# Side-chain edits in a minibinder against a histidine kinase

The target was a histidine kinase from Streptomycetaceae, possibly a single domain of it.

Target sequence: MSDVMAEHEAHAEQLERRVYVGLREDNLDPRHVVALACELLDRSHCTDAVLEVVERSPAEVSPAEMTALARRILDDTGFEPGFDLAPERLEVLRTALRIVARDLHTRGIDGAPEIEVLEDWFPVGAGVRLADGERLDWGSPILPNMCDDPAMALTSLATMIQESLLERTWRVWPVCPRHDLGVHGSERGGAAVWWCAGDGGHLLAPVGELSRVLGRRRGE

Starting binder sequence: SKLITLEEFNEKSDRLTNFAKDPEKLTSEDLEELAEKSRELKKDVKEVKEAAKSGGSELKEFAKELKYLYFQFRKFMFNVFADKR

Computed backbone of the complex, before any changes:
């Protein structure tokens, strides 16, 4: 990609972020919408919403119309606000992590793990730092749009943690005590569960409730 | 100092995934060998990732592709280990 094209892409992203913040805070600056539309047009992204913004006089577009056009433009570009612009998504993950942390005790992992935003990844995502300092961020970080549904966020986080722990030691966790098989994080009935494939499939436990079926490791 | 190439990664990855194609035929010793070889492959990928931090755009793009391929490999191996335990 040429330096000119990279400069245009960075500028468009900056405008998308400003427009998103304006929409979120109900303080949209129509000049940012016009600038974004012009930048997208220069990149040959000639959607109906972009053309409408560029071709109409600012005096002809009501604030409500500009808001609708701005939402359409962001939708058309596929813009997804990151954790810095949508910090409530991080709170969804922190809540989910507290739930998964209860299950980590069955693996002998104690302490309070924390969500860590992985700024050096593309796209920017979230990983987990264990209390011992180990990062569980290798592979497939949690993306911001996975946080819109708490059950999806919990399932994705449990799965990411499970896969990262396997890579750490190559020992499977959790394990179904009846079938001696690794279980899988799965979304079933709108809930995050640990699912065992044995005997055609069965629920082992909801995520966060493994200790009810596996017990906790004792420090005795 | 030589970084793994894409061809070498694919050769190693394919050999391991083909070896583990029928998990039910794997012995405990086979799983231990798979774990060891998987650690070696991770090390190869990690070396490329580290070199890419200070490298040019071509090396950074290679590191991204290799990381994606390694993630797919890891996902496959997780299912092998989970189904065999």
């Amino acid at each position: 990609m040429s330096d000119v094209m990279a400069e245009h892409e960075a500028h468009a992203e900056q405008l998308e972020r400003r427009v998103y913040v304006g929409l979120r805070e109900d303080n949209l600056d129509p000049r940012h919408v016009v600038a974004l539309a012009c930048e997208l047009l220069d990149r040959s992204h000639c959607t109906d919403a972009v053309l409408e913004v560029v071709e109409r006089s600012p005096a002809e577009v009501s604030p409500a119309e500009m808001t609708a056009l701005a939402r359409r433009i962001l939708d058309d570009t596929g813009f997804e606000p990151g954790f810095d612009l949508a910090p409530e998504r991080l709170e969804v993950l922190r809540t989910a992590l507290r739930i998964v942390a209860r299950d980590l005790h069955t693996r002998g992992i104690d302490g309070a793990p924390e969500i860590e935003v992985l700024e050096d990844w593309f796209p920017v995502g979230a990983g987990v730092r264990l209390a011992d300092g180990e990062r569980l961020d290798w592979g497939s970080p949690i993306l911001p749009n996975m946080c819109d549904d708490p059950a999806m966020a919990l399932t994705s986080l449990a799965t990411m943690i499970q896969e990262s722990l396997l890579e750490r030691t190559w020992r499977v966790w959790p394990v179904c005590p009846r079938h001696d098989l690794g279980v899988h994080g799965s979304e079933r009935g709108g809930a995050a569960v640990w699912w065992c494939a044995g005997d055609g499939g069965h629920l082992l436990a909801p995520v966060g409730e493994l200790s009810r079926v596996l017990g906790r490791r004792r420090g005795e | 100092s030589k970084l793994i190439t894409l061809e070498e990664f694919n050769e190693k990855s394919d050999r391991l995934t083909n070896f583990a194609k029928d998990p039910e035929k794997l012995t405990s010793e086979d799983l231990e060998e798979l774990a060891e070889k998987s650690r070696e492959l991770k090390k190869d990928v990690k070396e490329v990732k580290e070199a890419a931090k200070s490298g040019g755009s071509e090396l950074k793009e290679f590191a991204k592709e290799l990381k994606y391929l390694y993630f797919q490999f890891r996902k496959f191996m997780f299912n092998v280990f989970a189904d065999k335990r």

Nothing was measured experimentally; all structures and binding effects were computational predictions.

## The binder's third helix and its neighbors

The first variant carried R74->F/M77->Y. Binder R74 had formed salt bridges with target E163 and E167 and a hydrogen bond to the W138 backbone, while binder M77 lay against target W170. The bottom line was poorer predicted binding than the starting design, which remained the reference. No reliable pose emerged. Removing a positive charge beside two glutamates was a plausible cost, but the edits were not separated.

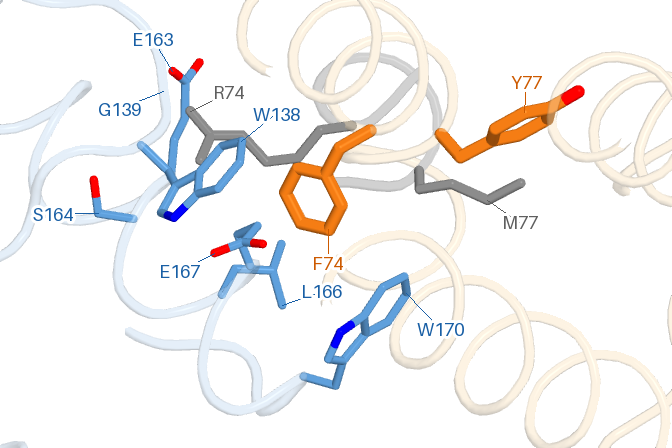
R74->F/M77->Y near target W138, E163, E167 and W170, with old side chains gray, new ones orange and target residues blue. Dashes in these pictures mark polar contacts in a single prediction; the discussion ignores those that don't recur across predictions.

K67->F/F81->L replaced a binder lysine resting on target W121 and a phenylalanine touching target L166 and W170. Carrying both edits, the binder was predicted to bind less well than the reference. Its placement was uncertain, leaving each edit's share unresolved.

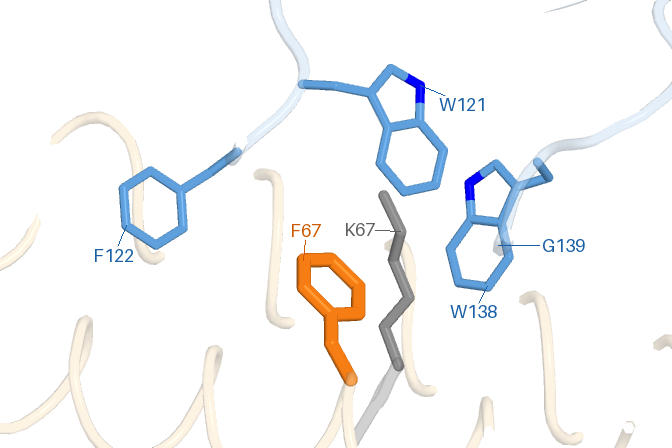
K67->F near target W121, F122 and W138.

F78->M removed a binder ring that had packed against target Q162, L166 and H184. Per the model, the edit probably impaired recognition severely. No dependable complex was obtained, but a flexible methionine may have filled this site less well than a flat ring.

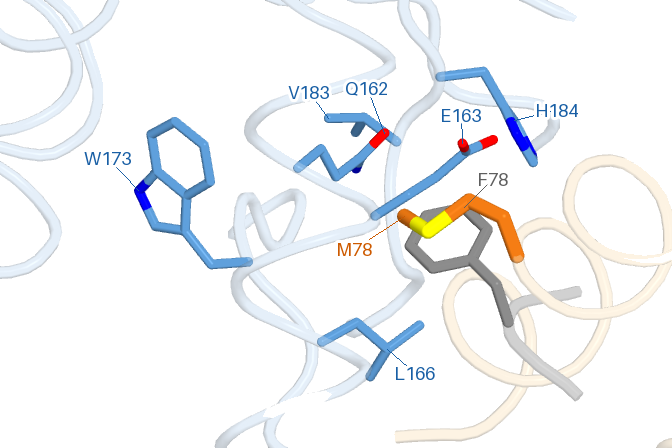
F78->M among target Q162, L166 and H184.

F81->L, now alone, shrank the binder side chain facing target L166 and W170. The net result was weaker predicted binding. Although the pose was unresolved, leucine presumably covered less of this nonpolar patch, and this edit could have accounted for the earlier decline with K67->F.

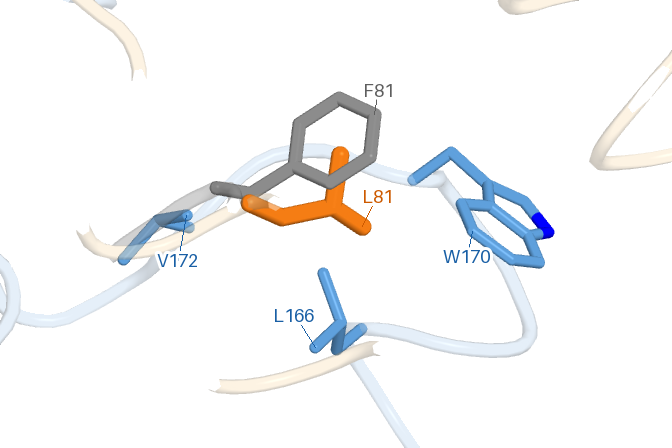
F81->L beside target L166, W170 and V172.

K42->R/R74->K exchanged two basic binder residues. Both had paired with target E167 and touched W138, and the arginine had also paired with target E163. With these edits, modelled binding fell below that of the reference. The new contacts could not be established. Since charge was conserved, side-chain reach or hydrogen-bond geometry may have mattered at either position.

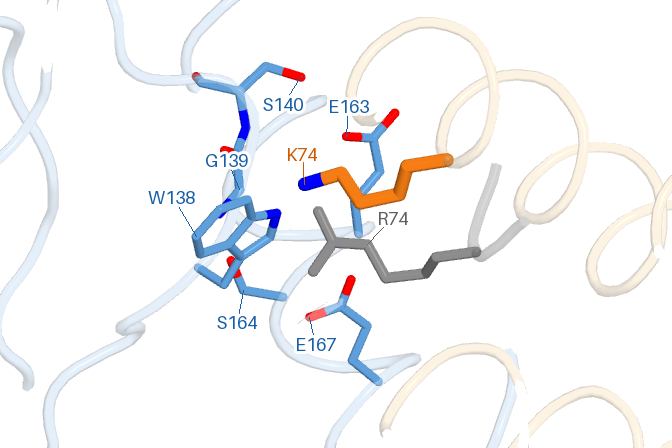
R74->K near target W138, E163 and E167.

K49->R/F78->Y altered two helices. Binder K49, on the second, had only grazed target W121 and W138, while binder F78, on the third, sat against target Q162, L166 and H184. According to the model, the pair probably enhanced recognition greatly, and this variant became the reference.

Binder R49 now packed against target W121. Binder Y78 kept the ring's contacts, added target V172, and hydrogen-bonded to target Q162 and the backbones of W173 and V183. Elsewhere, binder K46 reached target W138 and binder N79 bonded to target H184, although binder R85 left target V175. The tyrosine hydroxyl plausibly anchored the ring in a partly polar pocket, but neither edit was tested alone.

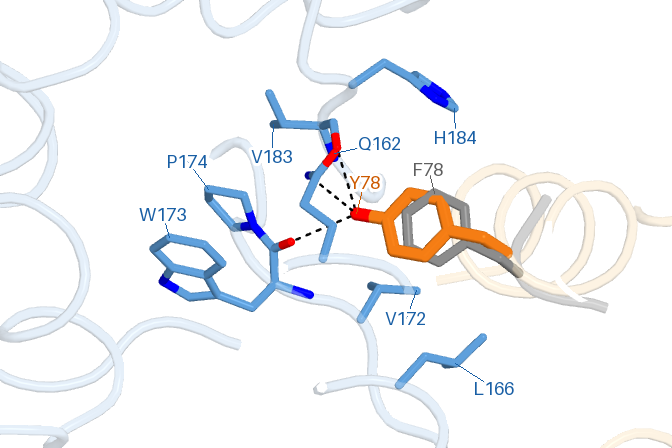
F78->Y among target Q162, V172, W173, V183 and H184.

## The flanks of the interface

K67->F/A82->Y changed the binder lysine on target W121 and an alanine that nestled against target G182, sharing a backbone hydrogen bond with it. The computed verdict was much poorer binding. No trustworthy pose was found. Such a close backbone approach may have left no room for tyrosine, though K67->F could also have contributed.

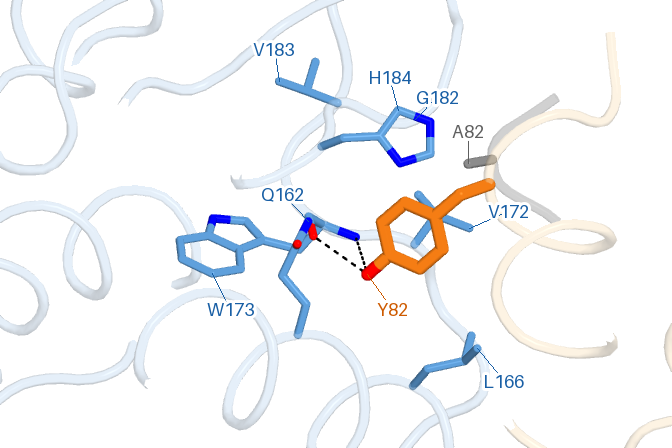
A82->Y near target G182, V183 and H184.

A35->L enlarged a small residue of the binder's second helix that touched target W170. Bearing this edit, the binder was predicted to bind far more weakly than the reference. Leucine still met that tryptophan, while binder K64 lost target F122 and binder R85 gained target V172. These distant changes suggested that the added bulk shifted the binder's seating.

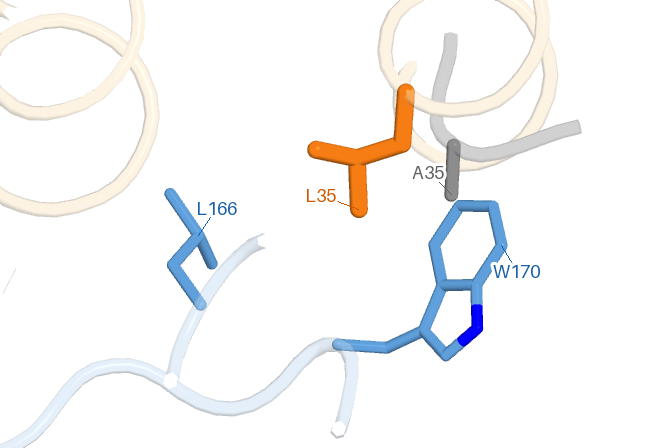
A35->L beside target L166 and W170.

D83->Y replaced a binder aspartate that only brushed target L181 and H184. The model indicated that recognition probably suffered greatly. Tyrosine made just a glancing contact with target L181, while binder V45 and Y70 lost target W138 and binder K67 lost target W121. The ring apparently gained little locally while disturbing packing elsewhere.

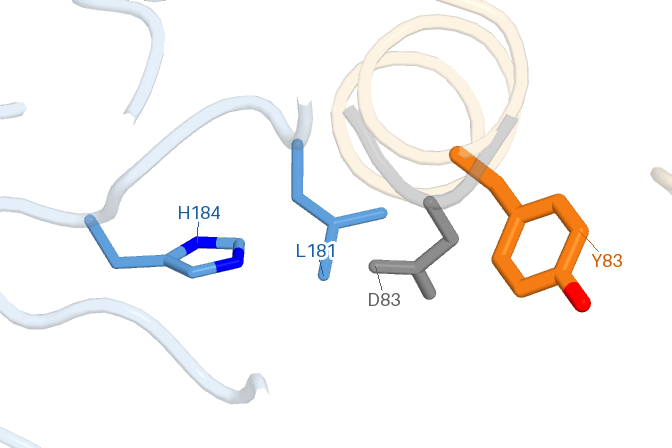
D83->Y beside target L181 and H184.

F71->Y added a hydroxyl to a binder ring lying across target W121, W138, G139 and S140. On balance, predicted binding was about the same, and the edit was not kept. Tyrosine retained target W138 and S140, while binder Y70 lost target W138 and binder Y78 lost target H184. Either ring seemed acceptable on this loop.

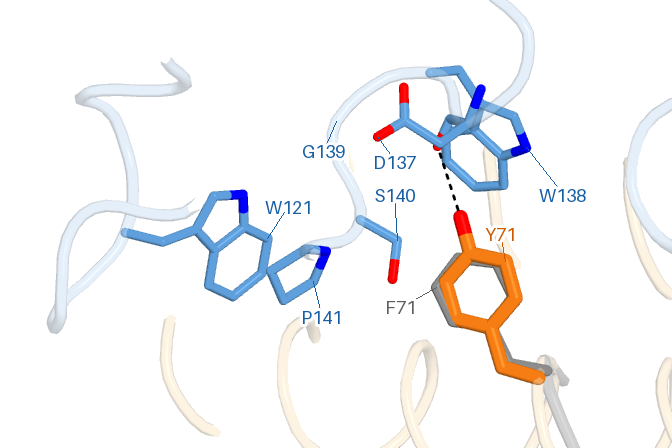
F71->Y near target W121, W138, G139 and S140.

## The target surface around Q162 and L166

Y78->V removed the binder tyrosine that packed among target Q162, L166, V172 and H184 and bonded to Q162, W173 and V183. With valine there, modelled binding was greatly impaired relative to the reference. The binder could not be placed reliably. A short, branched side chain presumably left the pocket unfilled and its polar groups unpartnered.

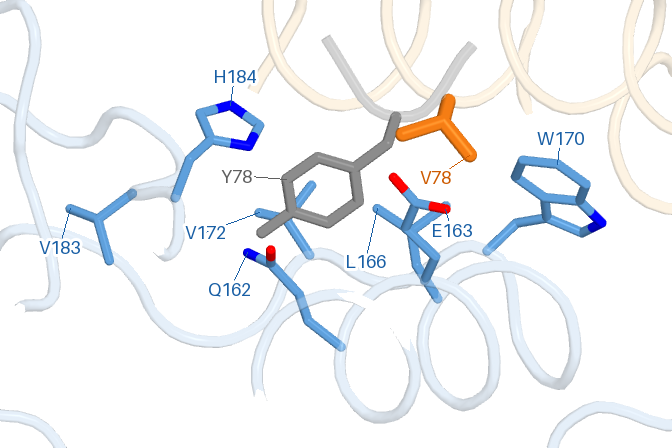
Y78->V among target Q162, L166, V172 and H184.

R74->K/Y78->F replaced the binder arginine bridging target E163 and E167 and removed the hydroxyl from the tyrosine bonded to target Q162, W173 and V183. Per the model, recognition was probably much weaker. Binder K74 kept the salt bridge to target E167 alone and bonded to the W138 backbone. Binder F78 still packed but made no hydrogen bonds, and binder N79 lost its bond to target H184. This was consistent with a valuable hydroxyl, although the lysine edit clouded the comparison.

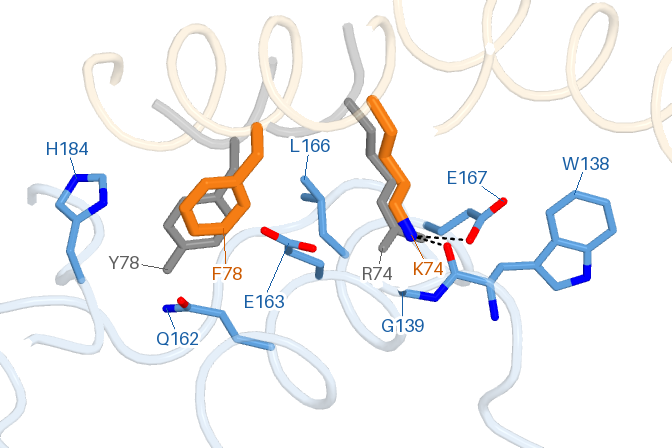
R74->K/Y78->F near target Q162, E163, E167 and H184.

Y78->D/A82->T changed the binder's pocket tyrosine and its alanine against target G182. The upshot was far poorer predicted binding. No pose was convincing. Aspartate likely replaced ring packing with an unfavorably buried charge, and threonine may have crowded the target glycine.

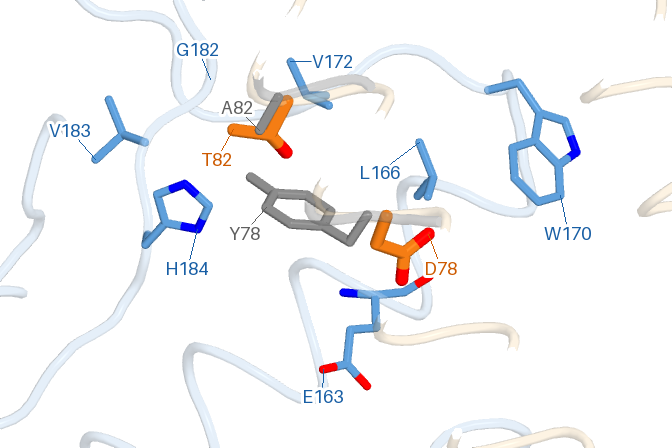
Y78->D/A82->T near target L166, V172 and G182, with the variant laid onto the earlier design's pose.

F81->W enlarged the binder ring on target L166 and W170. Carrying tryptophan, the binder was expected to bind less well than the reference. It kept both contacts, reached target V172 and bonded to the W170 backbone, but binder K75 lost its salt bridge to target E163. That loss may have outweighed the gains, though the contacts gave no clear explanation.

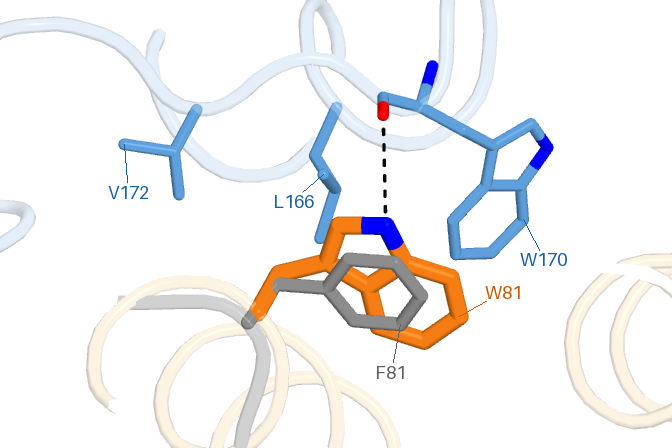
F81->W beside target L166, W170 and V172.

K75->Y/Y78->D replaced the binder lysine paired with target E163 and the tyrosine seated by target Q162. In the model, these edits probably damaged recognition severely. The bound arrangement remained uncertain. Losing the salt bridge may have contributed, but every variant lacking a ring at binder position 78 had fared much worse.

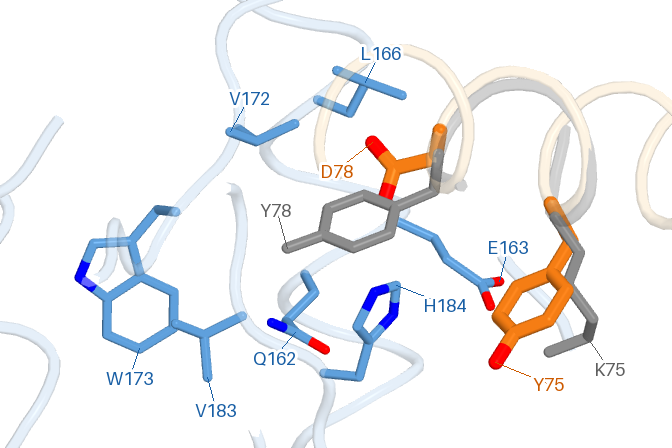
K75->Y/Y78->D near target Q162, E163 and H184, with the variant laid onto the earlier design's pose.

## The target loops around W121 and W138

K67->T shortened the binder side chain resting on target W121. The bottom line was greatly improved predicted binding, and this variant became the reference. Threonine itself only skimmed target P123 and P141. However, binder L31 and L34 now packed against target W170, the former also bonding to it through its backbone. Binder V45 and Y70 left target W138, and binder K42 stopped packing on target E167 while keeping its salt bridge. The benefit therefore seemed indirect, with the smaller residue letting the helices settle differently.

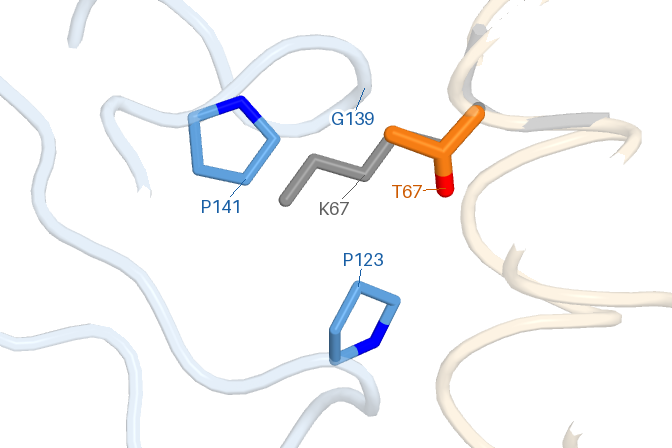
K67->T near target P123, G139 and P141, with the old binder laid onto the new pose.

K53->L/R74->K edited two charged residues. Binder K53 had touched target D120 and bonded to the E119 backbone. Binder R74 had bridged target D137 and E167, packed on E163 and bonded to S164. With both edits, predicted binding was essentially unchanged, and the reference stood. Binder L53 packed on target D120 and F122, while binder K74 kept target E163 and S164 without either salt bridge. Binder Y70 and F71 lost target S140 and M146, respectively. New packing may have offset these losses, or the bridges may have mattered little in this pose.

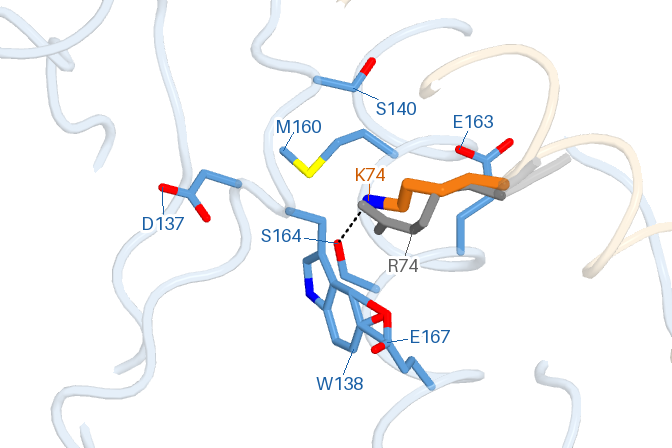
R74->K near target D137, E163, S164 and E167.

## The interface as a whole

The best design carried K49->R/K67->T/F78->Y. It was predicted to bind far better than the starting design, with a confidently modelled interface.

Final binder sequence: SKLITLEEFNEKSDRLTNFAKDPEKLTSEDLEELAEKSRELKKDVKEVREAAKSGGSELKEFAKELTYLYFQFRKFMYNVFADKR

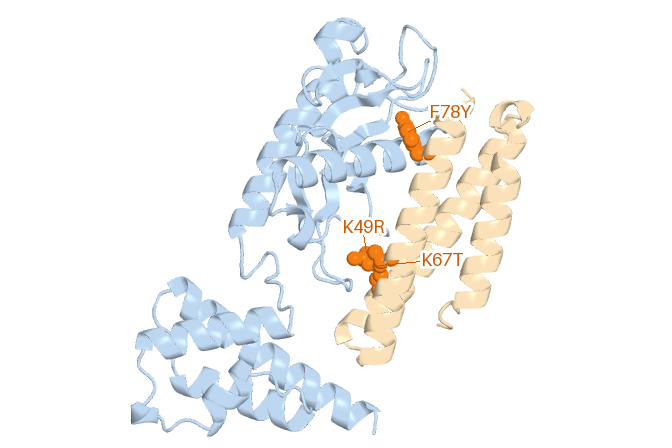
The final complex, with the target pale blue, the binder pale orange and side chains that differ from the start as orange spheres.

The predictions favored tyrosine at binder position 78, offering a ring to target L166 and V172 and a hydroxyl to nearby polar groups. They also favored a small threonine over lysine at binder position 67. In the resulting pose, binder L31, L34, A35, S38, M77 and F81 surrounded target W170. Binder R49, never tested alone, packed on target W121, F122 and P141 and bonded to loop backbones.

Basic binder residues K42, R74 and R85 complemented the target's acidic groups, although lysine at position 74 was tolerated alongside K53->L. Binder position 81 preferred phenylalanine to leucine or tryptophan, whereas position 71 accepted phenylalanine or tyrosine. The predictions disfavored nonaromatic residues at binder position 78 and added bulk at positions 35 and 83, and possibly at 82, which was only edited in pairs.